Shaping a nanobody against an ABM domain

The target, an ABM domain-containing protein from Hymenochaetales: MASTPDAFSNKVILVAQVSAKPGKGDDLQRYLTAIHKFSNSDGEPGCLTFRTSRSGDKFVVFEEYADKAAVAKHFEGEQFKAFVAAAPEIAEGGPTLAYYEEFTSA

The starting nanobody: QVQLQESGGGLVQAGGSLRLSCAASGNIRRIFFIGWYRQAPGKEREFVAGILGEYTFYADSVKGRFTISRDNAKNTVYLQMNSLKPEDTAVYYCAAMGADTPGTYWGQGTQVTVSS

Predicted structure:
């Protein structure tokens, strides 16, 4: 898997994984929910997919962006910045970010 | 274990500048996020500035005055603080979150005092 999408020329798939600190799962979910709402809105048209999931204190987010510029734009979002600002207090460690290029039958 | 050591704090007149350093050492494989937080007496700790990969982030109260940067060869993050105000007076803490090493890490803090 790639650690950045720099070599990608088309759509970018990003799989993010993060764990909450004990007792902070609902707090982490609240921040991810805010990002989910914005990224699925007209405010972030370059975000094509943003799917959040949770198992206990573990979270996985499946993301799809039109291109690497759209990924950069996502990381400039105010809701993402709010998550980053809070993360040392609520997350067990930084999200693992893994980048993939989509492949299709066509 | 990851260890963080802040330096560069001190007393400065309003309008002045300081540069803080945060050196990371220990059992570091890869840092996902590293940033600065501050806490004034009687207030909650608040975010100041941070770096996630190639992206930089700033609290609204410091945008345009503070600049965060990183020297990857030295595992050190800098906070250049310009146009300082008395309201910037606080203990400044460095925090890091590891990508491959679970947990979050805090330094012991460095005092910044801005006199009017």
């Amino acid at each position: 898997m790639a650690s950045t999408p720099d070599a990608f020329s088309n759509k970018v798939i990003l799989v993010a994984q993060v764990s909450a600190k004990p007792g902070k799962g609902d707090d982490l979910q609240r921040y991810l929910t805010a990002i989910h709402k914005f990224s699925n809105s007209d405010g972030e048209p370059g975000c094509l997919t943003f799917r959040t999931s949770r198992s206990g204190d573990k979270f996985v987010v499946f993301e799809e962006y039109a291109d690497k510029a759209a990924v950069a734009k996502h990381f400039e979002g105010e809701q993402f910045k709010a998550f980053v600002a809070a993360a040392p207090e609520i997350a067990e460690g930084g999200p693992t970010l893994a980048y993939y290029e989509e492949f299709t039958s066509a | 274990q990851v260890q963080l050591q802040e330096s560069g704090g001190g007393l400065v007149q309003a309008g002045g500048s300081l540069r803080l350093s945060c050196a990371a050492s220990g059992n570091i494989r890869r840092i996902f996020f590293i940033g600065w937080y501050r806490q004034a007496p009687g207030k909650e700790r608040e975010f100041v500035a941070g770096i996630l990969g190639e992206y930089t982030f700033y609290a609204d109260s410091v945008k345009g005055r503070f600049t965060i940067s990183r020297d990857n060869a030295k595992n050190t993050v800098y906070l250049q603080m310009n146009s300082l105000k008395p309201e910037d007076t606080a203990v400044y803490y460095c925090a890091a979150m590891g990508a491959d090493t679970p947990g979050t890490y805090w330094g012991q803090g460095t005092q910044v005092t801005v006199s009017s």

The target site comprises a helical stretch from Ala72 to Glu89, a loop from Ala91 to Pro95, strand residues Thr96 and Leu97, and Lys21. Numbering is sequential along each chain, without an antibody scheme. All structures and binding effects here are computed, not measured, and may be mistaken. Each candidate makes replacements in the incumbent, the best nanobody so far.

Would Y55G with G103L help or hurt? The binder's Tyr55 rests on target Ala72 and Phe75, and Gly103 makes a backbone hydrogen bond with target Glu92. Hurt, by prediction, and no reliable pose emerges. Leucine may crowd the loop, though either replacement could be responsible.

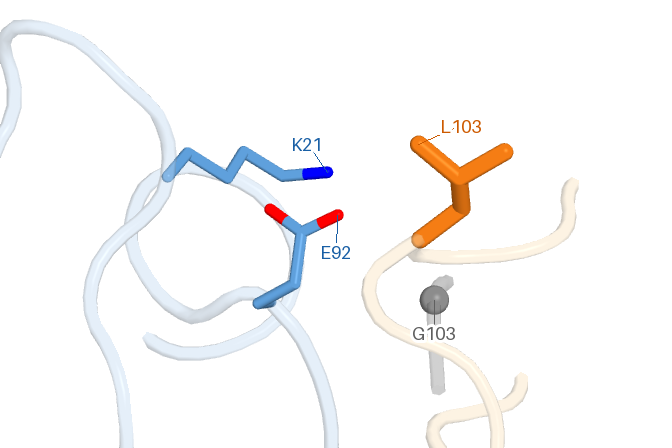
G103L laid onto the incumbent's pose near target Lys21 and Glu92, with the old side chain gray, the new orange and target residues blue. Each close-up shows one of several predicted models, with close polar atoms joined by dashes; only those that persist from model to model count as bonds in the text.

Does Y55S with A95P weaken or strengthen binding? This again removes the binder's Tyr55 ring, while its Ala95 only grazes target Pro88. Neither; predicted binding is steady. Ser55 brushes target Phe75 and Glu76, and binder Arg45 gains a salt bridge to Glu89. The ring seems dispensable here, but the incumbent stays.

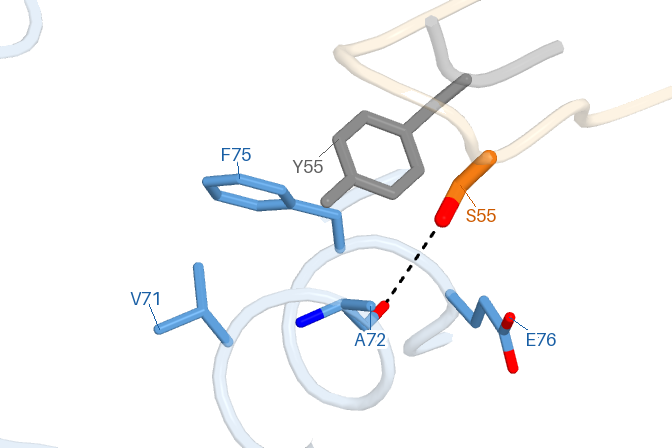
Y55S beside target Ala72, Phe75 and Glu76.

Is binding preserved with F33Y and T104R? The binder's Phe33 lies against target Val84 and Pro88; its Thr104 hydrogen-bonds to target Lys21 and the Pro88 backbone. No, predicted binding falls sharply, with no dependable pose. Arginine may be too long and may repel Lys21, while tyrosine adds a hydroxyl to a nonpolar contact.

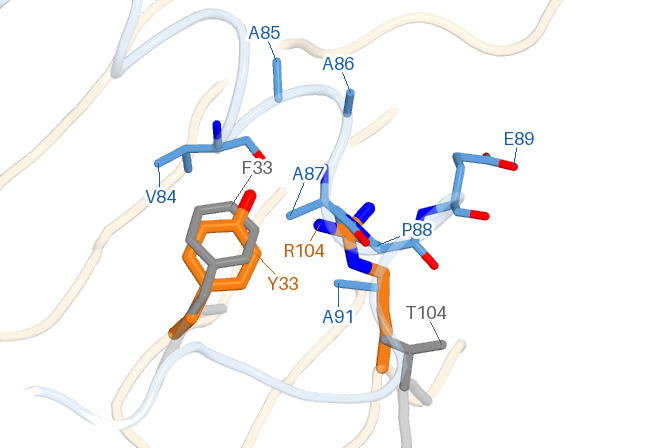
T104R and F33Y laid onto the incumbent's pose near target Val84, Pro88 and Glu89.

What do G98N and T104V do to binding? The binder's Gly98 pairs backbones with target Gly94, and Thr104 has the bonds just described. They greatly weaken predicted binding and leave the pose uncertain. Valine has threonine's shape without its hydroxyl, so lost hydrogen bonds are a plausible, unisolated cause.

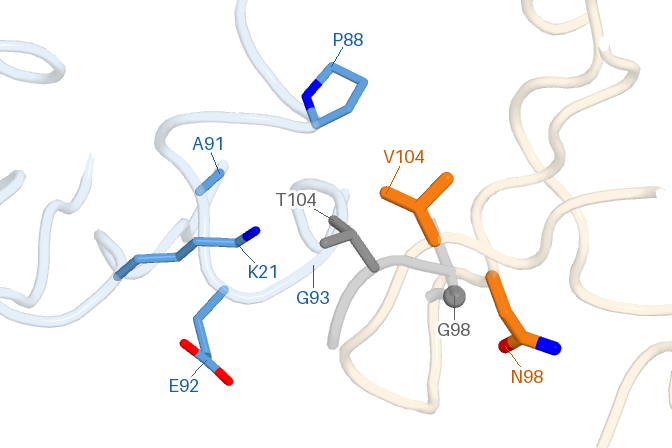
T104V and G98N near target Lys21, Pro88 and Gly93.

Which way do F32Y, F33H and Y55D shift affinity? These binder rings cover target Gly94, Pro95 and Leu97; Val84 and Pro88; and Ala72 and Phe75, respectively. Far downward, by prediction, with no trustworthy pose. Making three largely nonpolar contacts more polar probably costs too much.

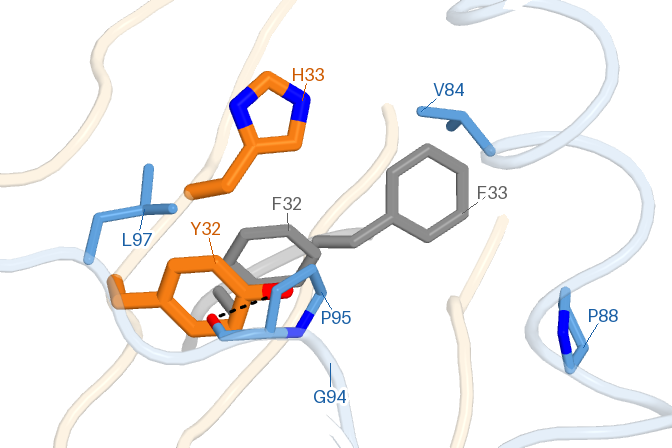
F32Y and F33H near target Val84, Pro88 and Pro95.

Would L52Y with D100G help or hurt? The binder's Leu52 touches target Phe80, while Asp100 has no lasting contact. Help, and the predicted gain is large. Tyr52 spreads over target Phe75, Phe80 and Val84 and hydrogen-bonds to the Phe75 backbone; Gly100 pairs backbones with target Gly94. A broader ring and a more flexible loop may both contribute. This candidate becomes the incumbent.

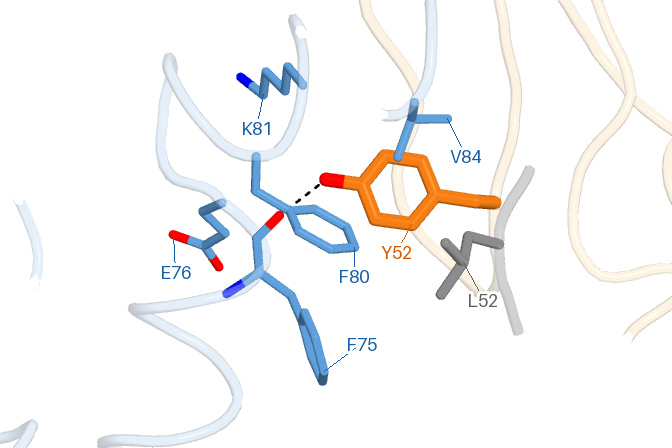
L52Y among target Phe75, Phe80 and Val84.

Does F57V with M97L weaken or strengthen binding? The binder's Phe57 meets target Lys81 and Val84, and Met97 contacts target Ala87, Pro88, Ala91 and Gly93. It strengthens predicted binding. Val57 keeps Lys81, while binder Leu97 trades Ala91 for Gly94, perhaps fitting with less flexibility to lose than methionine. Both replacements carry forward.

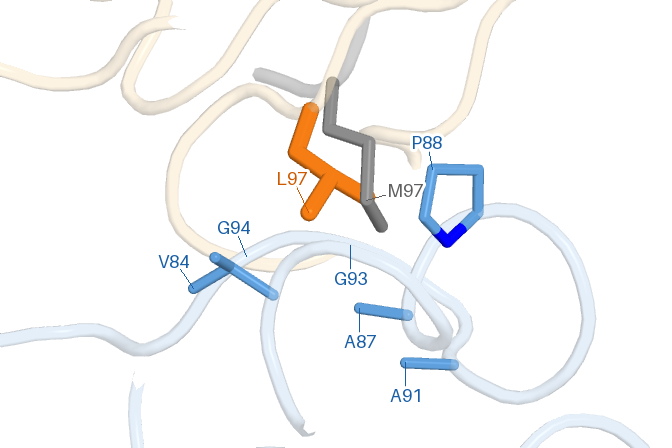
M97L beside target Ala87, Pro88, Gly93 and Gly94.

Is binding preserved with R30K, Y52W and V57I? The binder's Arg30 makes no regular contact, Tyr52 bonds to target Phe75 amid nonpolar neighbors, and Val57 touches Lys81. Yes, essentially, by prediction. Trp52 loses the hydrogen bond but reaches target Phe83, Ala87 and Pro95; Ile57 adds Phe80, and Lys30 stays free. Extra packing may offset the lost bond. The incumbent remains.

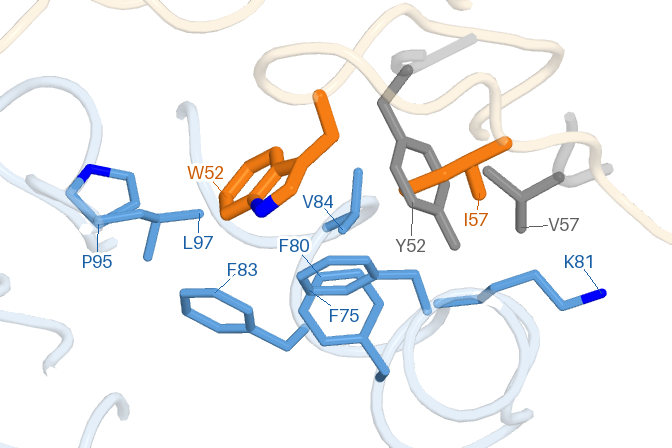
Y52W and V57I near target Phe75, Phe80, Lys81 and Phe83.

What do L97I and A99V do to binding? The binder's Leu97 sits against target Ala87, Pro88, Gly93 and Gly94, and Ala99 skims Gly94 through Thr96. Nothing notable; predicted binding holds. Ile97 keeps the same partners, as suits a similar hydrophobic side chain, and Val99 settles on target Thr96. Neither is retained.

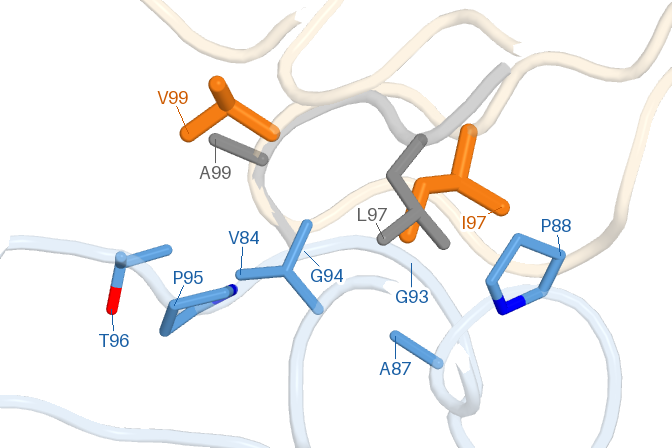
L97I and A99V near target Pro88, Gly94 and Thr96.

Which way do L97R and G100Q shift affinity? The binder's Leu97 occupies that same patch, and Gly100 bonds to the target Gly94 backbone. Steeply downward in the prediction, with no convincing pose. A charge probably suits the nonpolar patch poorly, and glutamine may restrict the loop.

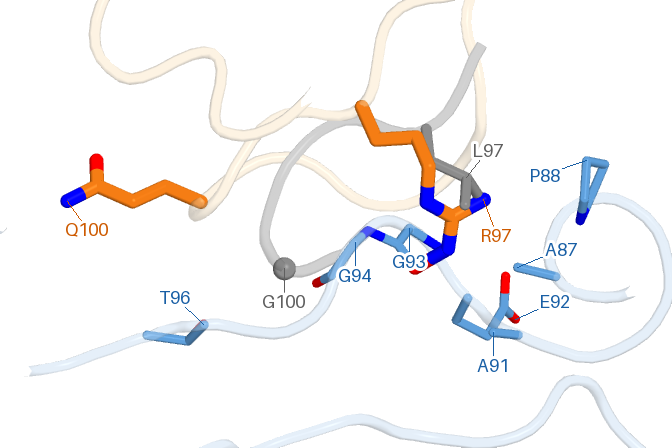
L97R and G100Q near target Ala87, Pro88 and Gly94.

Would F33G with Y55F help or hurt? The binder's Phe33 covers target Val84 and Pro88; Tyr55 now bonds to the target Ala72 backbone and touches Phe75 and Glu76. Hurt, badly, by prediction. Gly33 loses contact, Phe55 still packs but cannot hydrogen-bond, and binder Tyr52 loses its bond to Phe75. Since position 55 tolerated serine earlier, the missing Phe33 ring is the likelier cause.

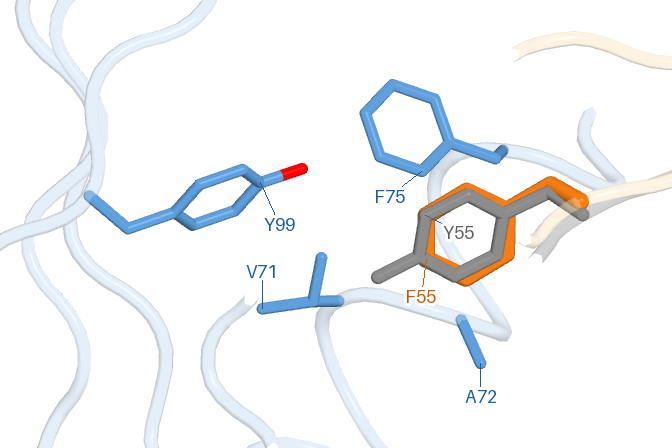
Y55F near target Ala72 and Phe75, with the incumbent laid onto the new pose.

Do I31L, G53L and G98F weaken or strengthen binding? The binder's Ile31 and Gly53 have no consistent contacts, and Gly98 pairs backbones with target Gly94. They strengthen predicted binding. Leu53 reaches target Phe75 and Leu97, Phe98 keeps the backbone bond, and Leu31 remains uninvolved. Binder Gly103 also gains bonds to target Glu92 and Gly93. The new hydrophobic packing may explain the gain, and all three enter the incumbent.

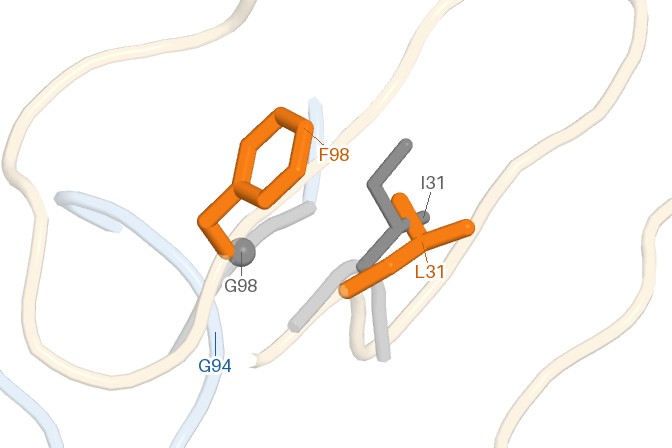
G98F and I31L, with target Gly94.

Is binding preserved with F33Y and G103R? The binder's Phe33 still covers target Val84 and Pro88, and Gly103 holds Glu92 and Gly93 through its backbone. No, predicted binding is reduced. Tyr33 keeps both partners, but Arg103 loses the bonds and barely reaches the loop. Close approach there may require glycine, even with an acidic neighbor on offer.

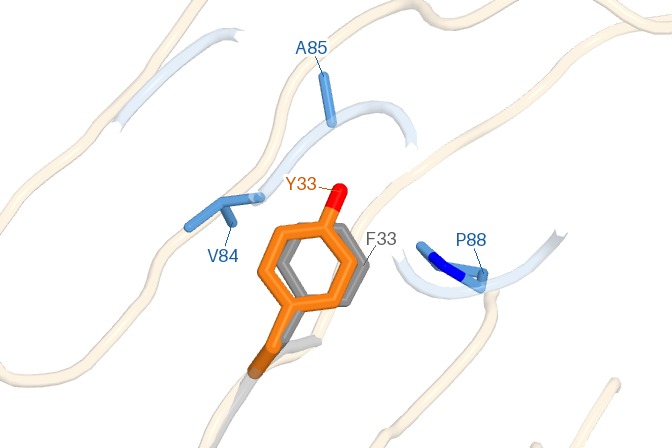
F33Y beside target Val84, Ala85 and Pro88.

What do L97N and G103Y do to binding? The binder's Leu97 contacts target Ala87, Pro88 and Gly93, while Gly103 bonds to the neighboring loop. They weaken predicted binding severely. The pose shifts, Asn97 only grazes Pro88, Tyr103 disengages, and binder Arg45 loses its salt bridge. Polarity at 97 and bulk at 103 probably both interfere.

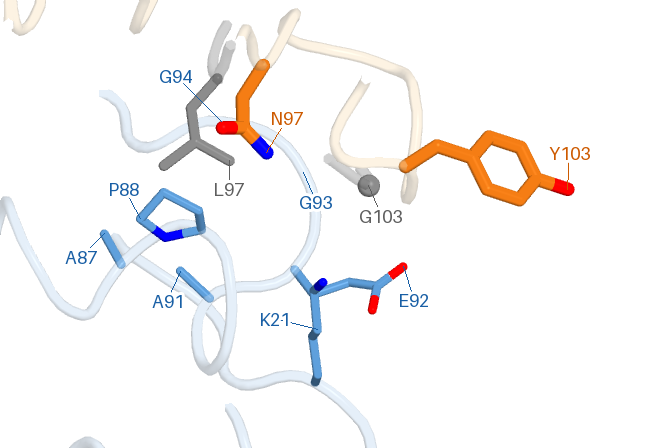
L97N and G103Y near target Pro88, Glu92 and Gly93.

Which way do Y52D and G103L shift affinity? The binder's Tyr52 bonds to target Phe75 and lies on Phe80, Lys81 and Val84; Gly103 grips the target loop. Far downward, by prediction, and the pose is unresolved. Aspartate likely leaves a gap and buries a charge, while leucine may again obstruct the loop.

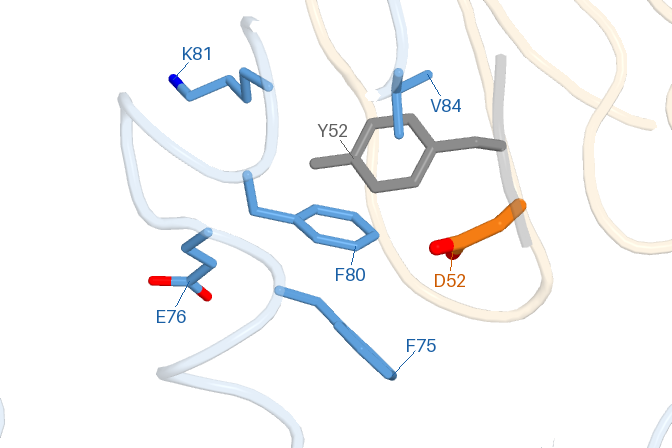
Y52D near target Phe75, Phe80 and Val84.

Would Y52M with F98Y help or hurt? The binder's Tyr52 has those same partners, and Phe98 pairs backbones with target Gly94. Hurt, according to the prediction. Tyr98 keeps its bond; Met52 packs on target Phe75, Phe80 and Val84 without a hydrogen bond, and binder Phe32 and Leu53 lose contacts. As tryptophan was tolerated at 52, losing the ring may matter more than losing the hydroxyl.

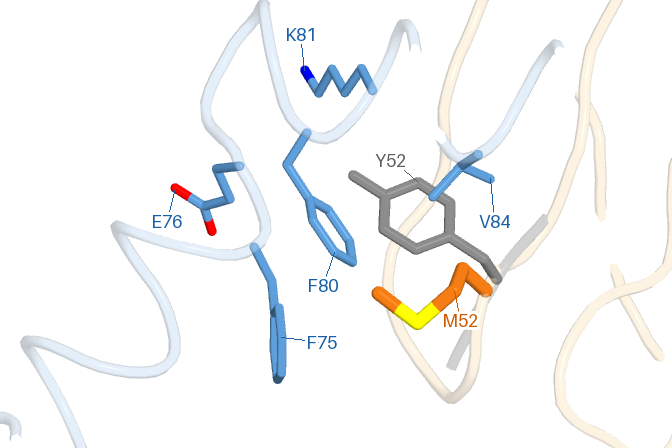
Y52M among target Phe75, Phe80 and Val84.

The best design carries I31L, L52Y, G53L, F57V, M97L, G98F and D100G, and is predicted to bind far better than the start, in a confidently modelled pose: QVQLQESGGGLVQAGGSLRLSCAASGNIRRLFFIGWYRQAPGKEREFVAGIYLEYTVYADSVKGRFTISRDNAKNTVYLQMNSLKPEDTAVYYCAALFAGTPGTYWGQGTQVTVSS

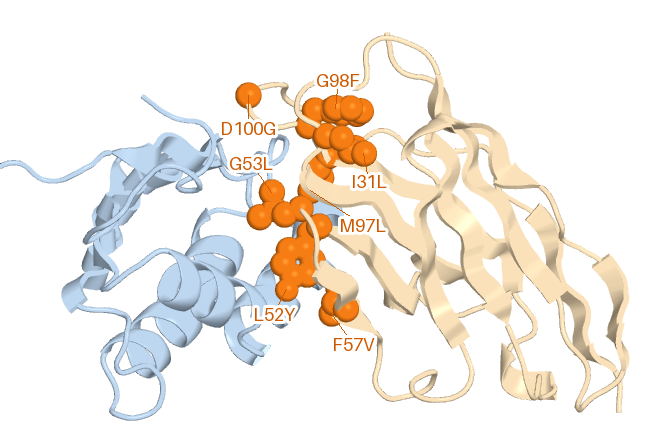
The final complex, with the target pale blue, the binder pale orange and changed side chains as orange spheres.

The predictions favor a binder that covers the target's nonpolar face around Phe75, Phe80, Val84 and Pro88. That means phenylalanines at binder positions 32 and 33, a large aromatic at 52, leucine at 53, and leucine or isoleucine at 97. They also favor close backbone contact with target Glu92 through Gly94, made by binder positions 98 and 103, with glycine at 103. Binder Thr104 and Arg45 supply polar links to target Lys21 and Glu89, while positions 55 and 57 allow some variety.

Because replacements came in groups, individual blame remains an inference. Still, the predictions argue against removing the ring at binder position 33, putting charge at 52, making 97 polar or charged, adding bulk at 103, and giving up threonine at 104.